User: An exposed methionine sits on a helix of my target, the putative phage transcriptional regulator AlpA from an unclassified Hyphomicrobium. How does my minibinder meet it?

Target: MENSHASSSDRLLPGKVVIDRIGCGMSKFYKMLKAGEFPPGVRIGTQGVRWRESAVNQWIESRPIAEPRKSPRSRDAEAAA

Starting binder: PSEAEIRRAILEIATETVREAKDFSDEGIDRLIDIYYPRLLRRLGLPPDSNDYYFEFGRRVYEIKDEAEAQ

A model of the two together, with the target as the first chain:
């Protein structure tokens, strides 16, 4: 795999696209960036800040997986309270 | 629109956004960003689906808000 021409599909995403993709608001996004909890963006000339799609996807995959079922009683029994 | 025009419009509209805020919670500020961002696009003659300046606008709103709260 000397010439990796076919393997590159990494694109630079605008912040609005990133926010919509991860399902958060501007506030959460801003706070995560300030706290270093989200990968920093890159500058593209005078076009502002963009994020590599691969970096965004990697961040998403490192999140804990939420329970896929609608059975809140499996672990969340209020009987413990 | 030139870079200088974009920066000026962002500053003016972000300043107005913070000035109009009554609820400085995250939810309140995020809602105002979404209300005022289309106004920024119209001011600059940009398509209503342009995403290029949303982050810079929202960031500027939060920078102004943070400075006002630090007083």

Expert: Binder Asp30, Ile33, Phe55 and Tyr62 surround that residue, target Met26. All structures and binding effects here are computed, and none is measured.

User: What does Glu3Leu+Asp30Leu do, in the binder's first and second helices?

Expert: It brings a large predicted loss. Leu30 still touches target Met26 but cannot replace aspartate's hydrogen bond to the target's Ser27 backbone. Binder Asp26 loses its salt bridge to target Lys31, and Leu3 only grazes target Thr46.

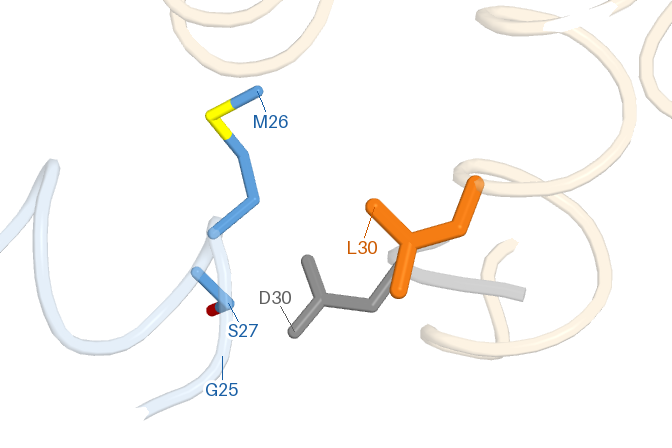
Asp30Leu beside target Met26 and Ser27, with the old side chain gray, the new one orange and target residues blue. In every panel, a dashed line is a polar contact in that particular model; a bond that most other predictions lack is treated as absent in the text.

User: And Asp30Lys+Asn51Leu?

Expert: Predicted affinity decreases sharply, and the model finds no reliable placement. Lysine reverses a charge beside target Ser27, while leucine replaces a polar loop residue against target Pro14 and Lys16. Either could be responsible.

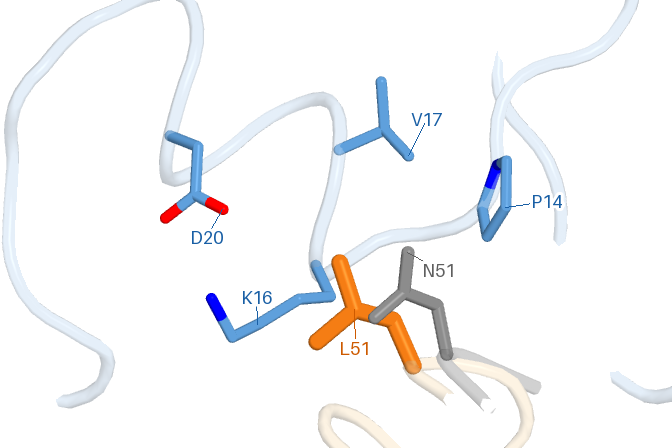
Asn51Leu, overlaid on the earlier design's pose, near target Pro14 and Lys16.

User: What about Phe55Tyr+Glu56Asp, in the third helix?

Expert: This is predicted to strengthen binding and becomes the running best. Tyr55 keeps phenylalanine's hydrophobic partners, target Met26, Phe29, Leu33, Val49 and Trp51, and Asp56 still just brushes the neighboring strand. A hydrogen bond to target Ser27 passes from binder Asp26 to Asp30. Such similar contacts leave the gain unexplained.

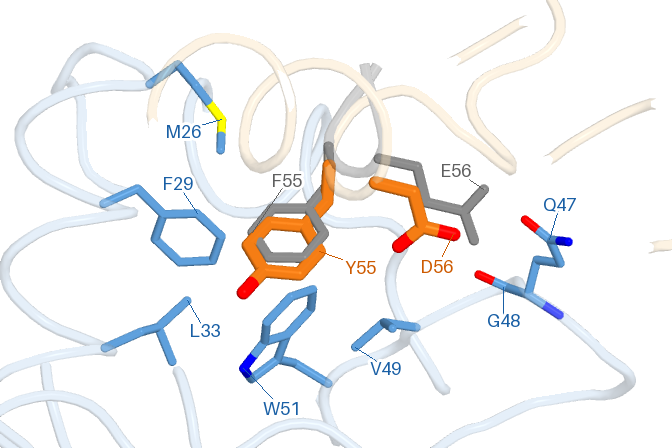
Phe55Tyr+Glu56Asp among target Met26, Phe29, Leu33, Val49 and Trp51.

User: Building on that, Ile6Asn+Asn51Asp+Tyr53Arg?

Expert: Predicted binding is essentially unchanged, so the running best stays. In the loop, Asp51 still lies against target Pro14 and Lys16, and Arg53 against target Gln47. Asn6 merely skims target Thr46.

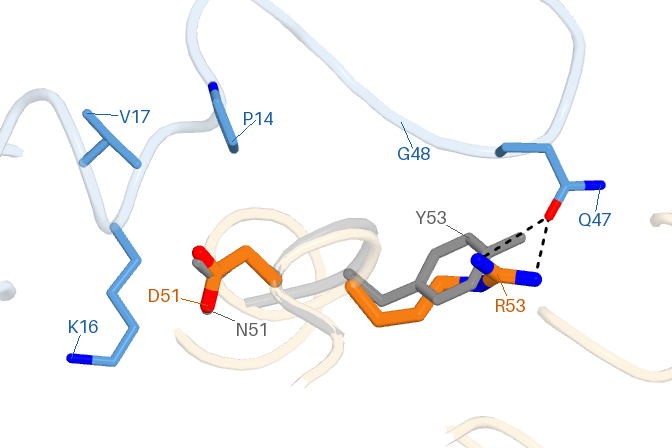
Asn51Asp+Tyr53Arg near target Pro14, Lys16 and Gln47.

User: How does Ile6Leu+Asp66Ser fare?

Expert: Predicted affinity holds level. Neither residue at position 6 makes lasting contact. Ser66, in the third helix, gives up a hydrogen bond to target Tyr30 and a salt bridge to target Lys34, suggesting those links are dispensable here.

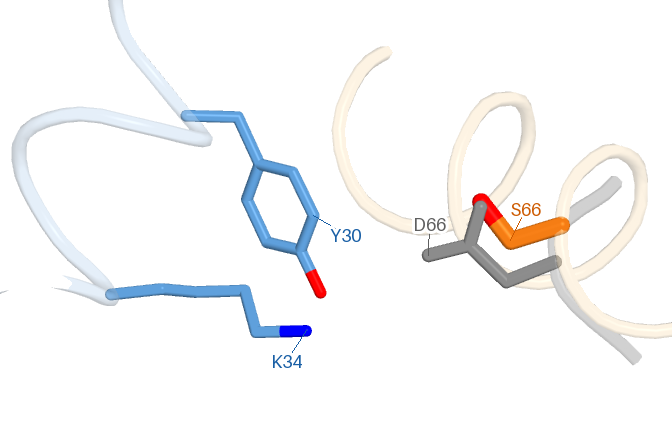
Asp66Ser opposite target Tyr30 and Lys34.

User: What happens with Asn51Gly+Tyr53Ser?

Expert: The variant is less likely to bind, by the model. Both shortened loop residues let go, position 51 of target Pro14 and Lys16, and position 53 of target Gln47. New contacts elsewhere apparently fail to compensate.

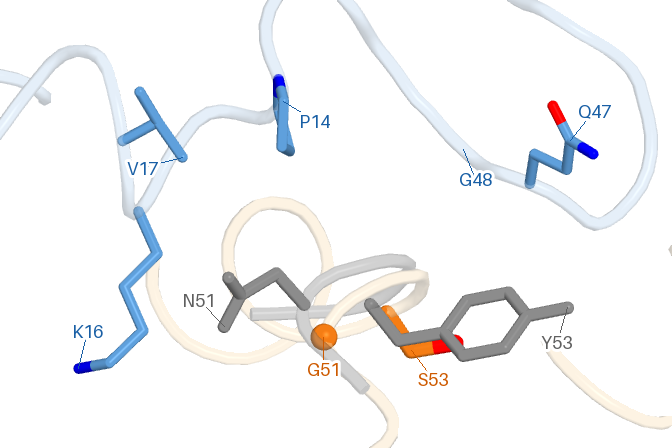
Asn51Gly+Tyr53Ser near target Pro14, Lys16 and Gln47.

User: And Glu3Pro+Tyr54Arg?

Expert: The predicted loss is large, with no dependable binding arrangement. Tyr54, in the third helix, rests on target Lys16 and Ile19, so arginine would bring positive charge beside a lysine. Proline might also disturb the first helix near target Thr46.

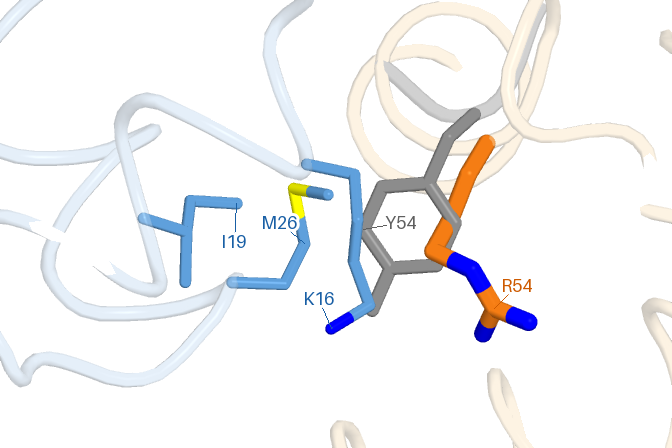
Tyr54Arg beside target Lys16, Ile19 and Met26.

User: What about Glu3Thr+Asn51Tyr+Asp56Val?

Expert: These are predicted to weaken binding. Thr3 retains target Thr46, but Tyr51 keeps only target Lys16 and loses Pro14. Val56 remains at the fringe of the strand, without aspartate's charge. No single cause stands out.

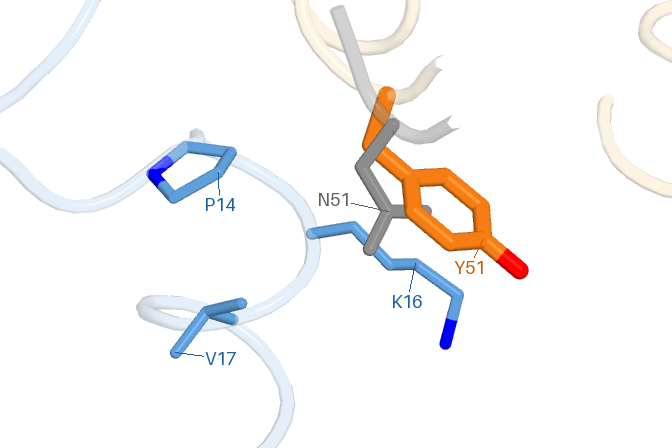
Asn51Tyr near target Pro14 and Lys16.

User: And Asp56Val+Gly58Trp+Tyr62Asn, all in the third helix?

Expert: Predicted affinity falls steeply, and the complex cannot be placed with confidence. Tryptophan may crowd target Met26, which glycine just touches, while asparagine removes the ring covering target Met26, Ser27 and Tyr30.

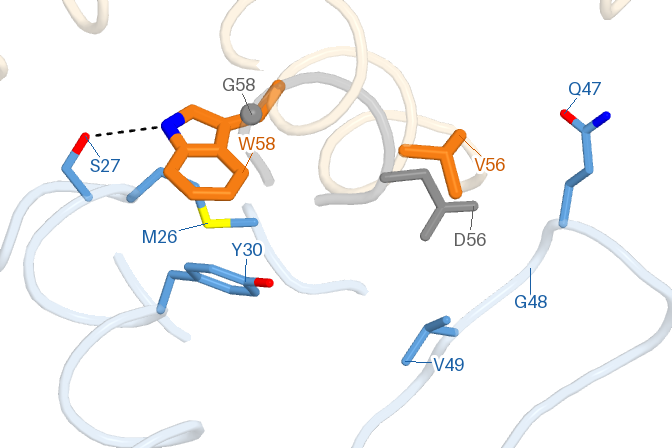
Gly58Trp+Asp56Val facing target Met26, Tyr30 and Val49.

User: What does Glu3Leu+Tyr53Leu+Asp66Glu do?

Expert: It gives a predicted gain and becomes the running best. The longer Glu66 keeps its bonds to target Tyr30 and Lys34 and now also lies against the Tyr30 side chain. Leu3 holds target Thr46, while Leu53 has a lighter touch on target Gln47 than tyrosine. Binder Ile6 reaches target Thr46, and Asp56 forms a salt bridge with target Arg43. The three substitutions share the credit, though Leu3's presence here points to Asp30Leu as the likelier problem in the first variant.

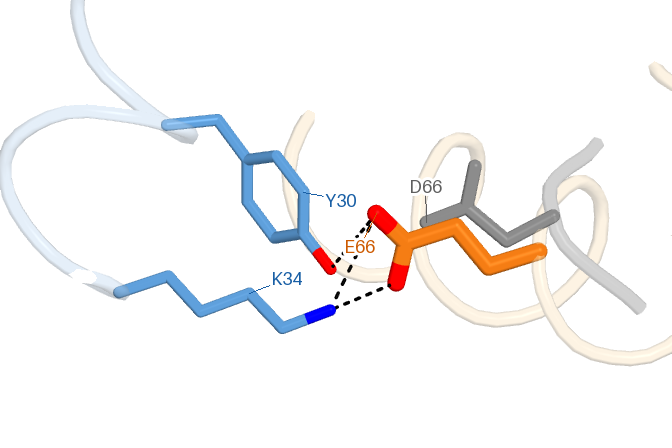
Asp66Glu beside target Tyr30 and Lys34.

User: From there, Tyr55Gln+Glu66Tyr?

Expert: Binding is predicted to weaken greatly. Gln55 loses target Met26 and Val49, and its polar amide probably suits this greasy pocket poorly. Tyr66 touches target Tyr30 but forfeits the hydrogen bond and salt bridge. Since Ser66 shed those harmlessly earlier, position 55 is the stronger suspect.

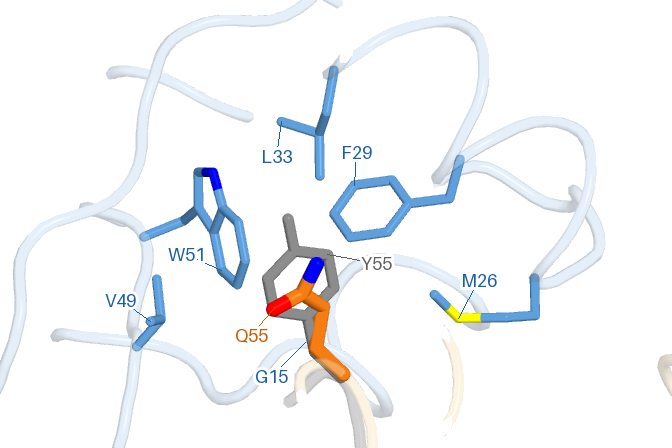
Tyr55Gln among target Met26, Phe29, Leu33, Val49 and Trp51.

User: How about Asp26Gln+Asp30Leu+Leu53Tyr?

Expert: By the model, it is far less likely to bind. Gln26 drops the salt bridge to target Lys31, and Leu30 loses the hydrogen bonds to target Met26 and Ser27. Tyr53 adds packing and a hydrogen bond to the target's Thr46 backbone, apparently too little to offset the second helix's loosened grip.

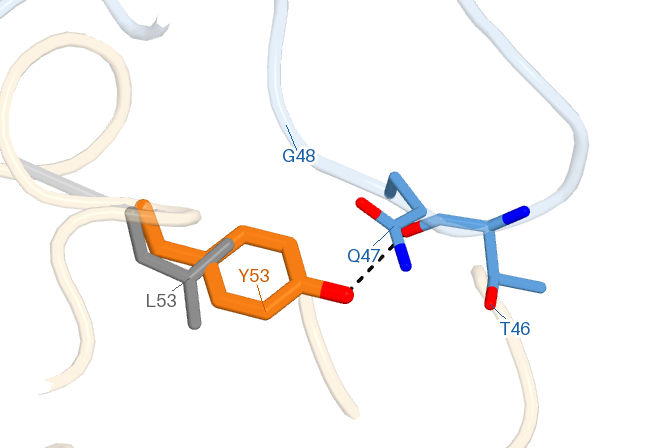
Leu53Tyr beside target Thr46, Gln47 and Gly48.

User: And Arg7Ser+Tyr54Phe?

Expert: There is no appreciable predicted change. Ser7 removes a positive charge near target Arg43, without evident benefit. Phe54 preserves the contacts with target Lys16, Ile19 and Met26, suggesting the hydroxyl is optional.

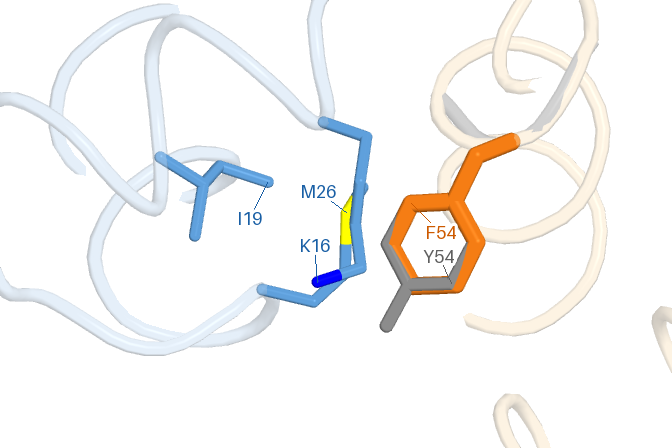
Tyr54Phe against target Lys16, Ile19 and Met26.

User: What comes of Asp52Thr+Tyr55Ile?

Expert: A large predicted loss follows. Thr52, in the loop, cannot keep the salt bridge to target Arg50. Ile55 trades target Leu33 and Val49 for Gly15 and Ile19, and binder Asp56 loses its hydrogen bond to the target's Val49 backbone. Both substitutions could contribute.

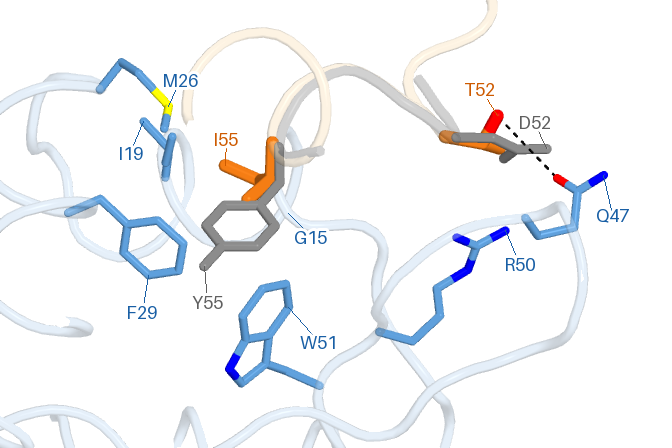
Tyr55Ile+Asp52Thr near target Ile19, Phe29, Arg50 and Trp51.

User: And Pro1Gly+Tyr54Gly?

Expert: Predicted affinity decreases substantially. Pro1 has only a glancing contact with target Thr46 to lose, so Gly54 is the likelier cause. It abandons target Ile19, scarcely reaches Lys16 and Met26, and may loosen the helix. Binder Tyr55 also slips off target Met26.

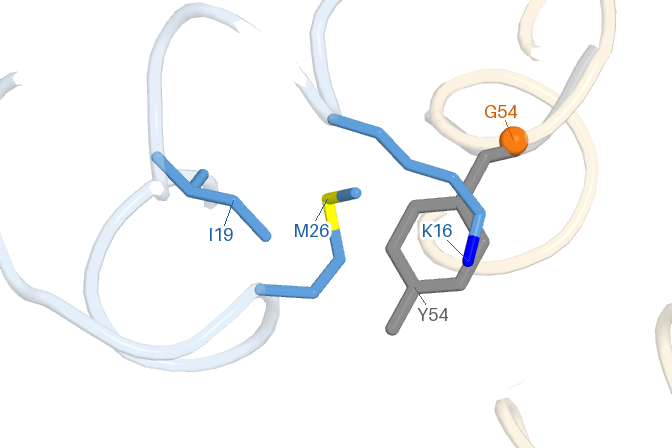
Tyr54Gly opposite target Lys16, Ile19 and Met26.

User: What about Tyr54Phe+Tyr55Leu?

Expert: The pair is predicted to weaken binding severely. Leu55 loses target Val49, binder Asp56 loses its hydrogen bond to that residue's backbone, and Phe54 retains only target Lys16. Phe54 is tolerated alongside Tyr55, so leucine probably fails to fill the pocket as a ring does.

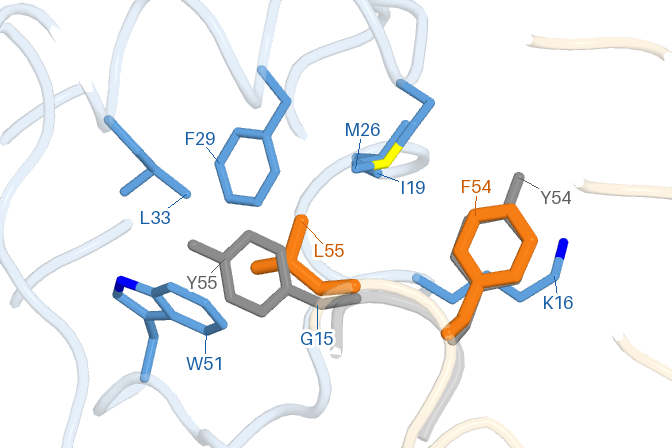
Tyr55Leu+Tyr54Phe among target Lys16, Met26, Phe29, Leu33 and Trp51.

User: Which design comes out best overall?

Expert: The one carrying Glu3Leu+Tyr53Leu+Phe55Tyr+Glu56Asp+Asp66Glu, with a large predicted gain over the start and a confidently modelled interface.

Final binder: PSLAEIRRAILEIATETVREAKDFSDEGIDRLIDIYYPRLLRRLGLPPDSNDLYYDFGRRVYEIKEEAEAQ

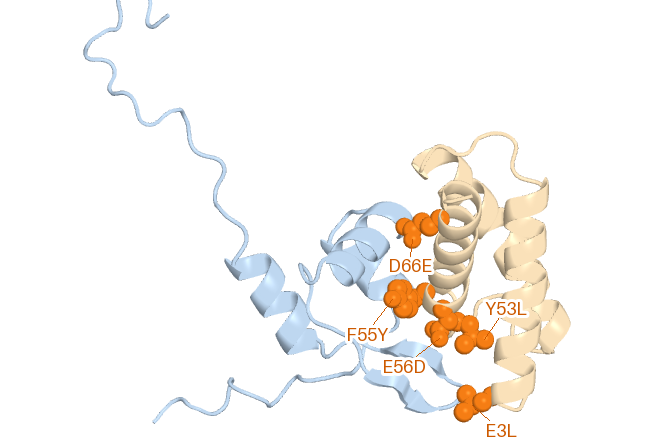
The final complex, with the target pale blue, the binder pale orange and side chains that differ from the start as orange spheres.

User: So what does this target want from a binder?

Expert: The predictions favor an aromatic core with acidic residues around it, though substitutions made in groups leave individual roles inferred. Binder position 55 does best with a ring, tyrosine in the best design, against target Met26, Phe29, Leu33, Val49 and Trp51. Position 54 takes tyrosine or phenylalanine over target Lys16 and Ile19, and Tyr62 covers target Met26 and Tyr30.

Binder Asp30 supplies hydrogen bonds at target Ser27. Binder Asp26, Asp52, Asp56 and Glu66 pair with target Lys31, Arg50, Arg43 and Lys34, respectively, although the last pairing seems optional. Position 51 suits asparagine or aspartate, while positions 3, 6, 7 and 53 allow some variety.

The predictions argue against leucine or lysine at binder position 30, nonaromatic residues at 54 or 55, shrinking 51 and 53 together, and combining bulk at 58 with loss of the ring at 62.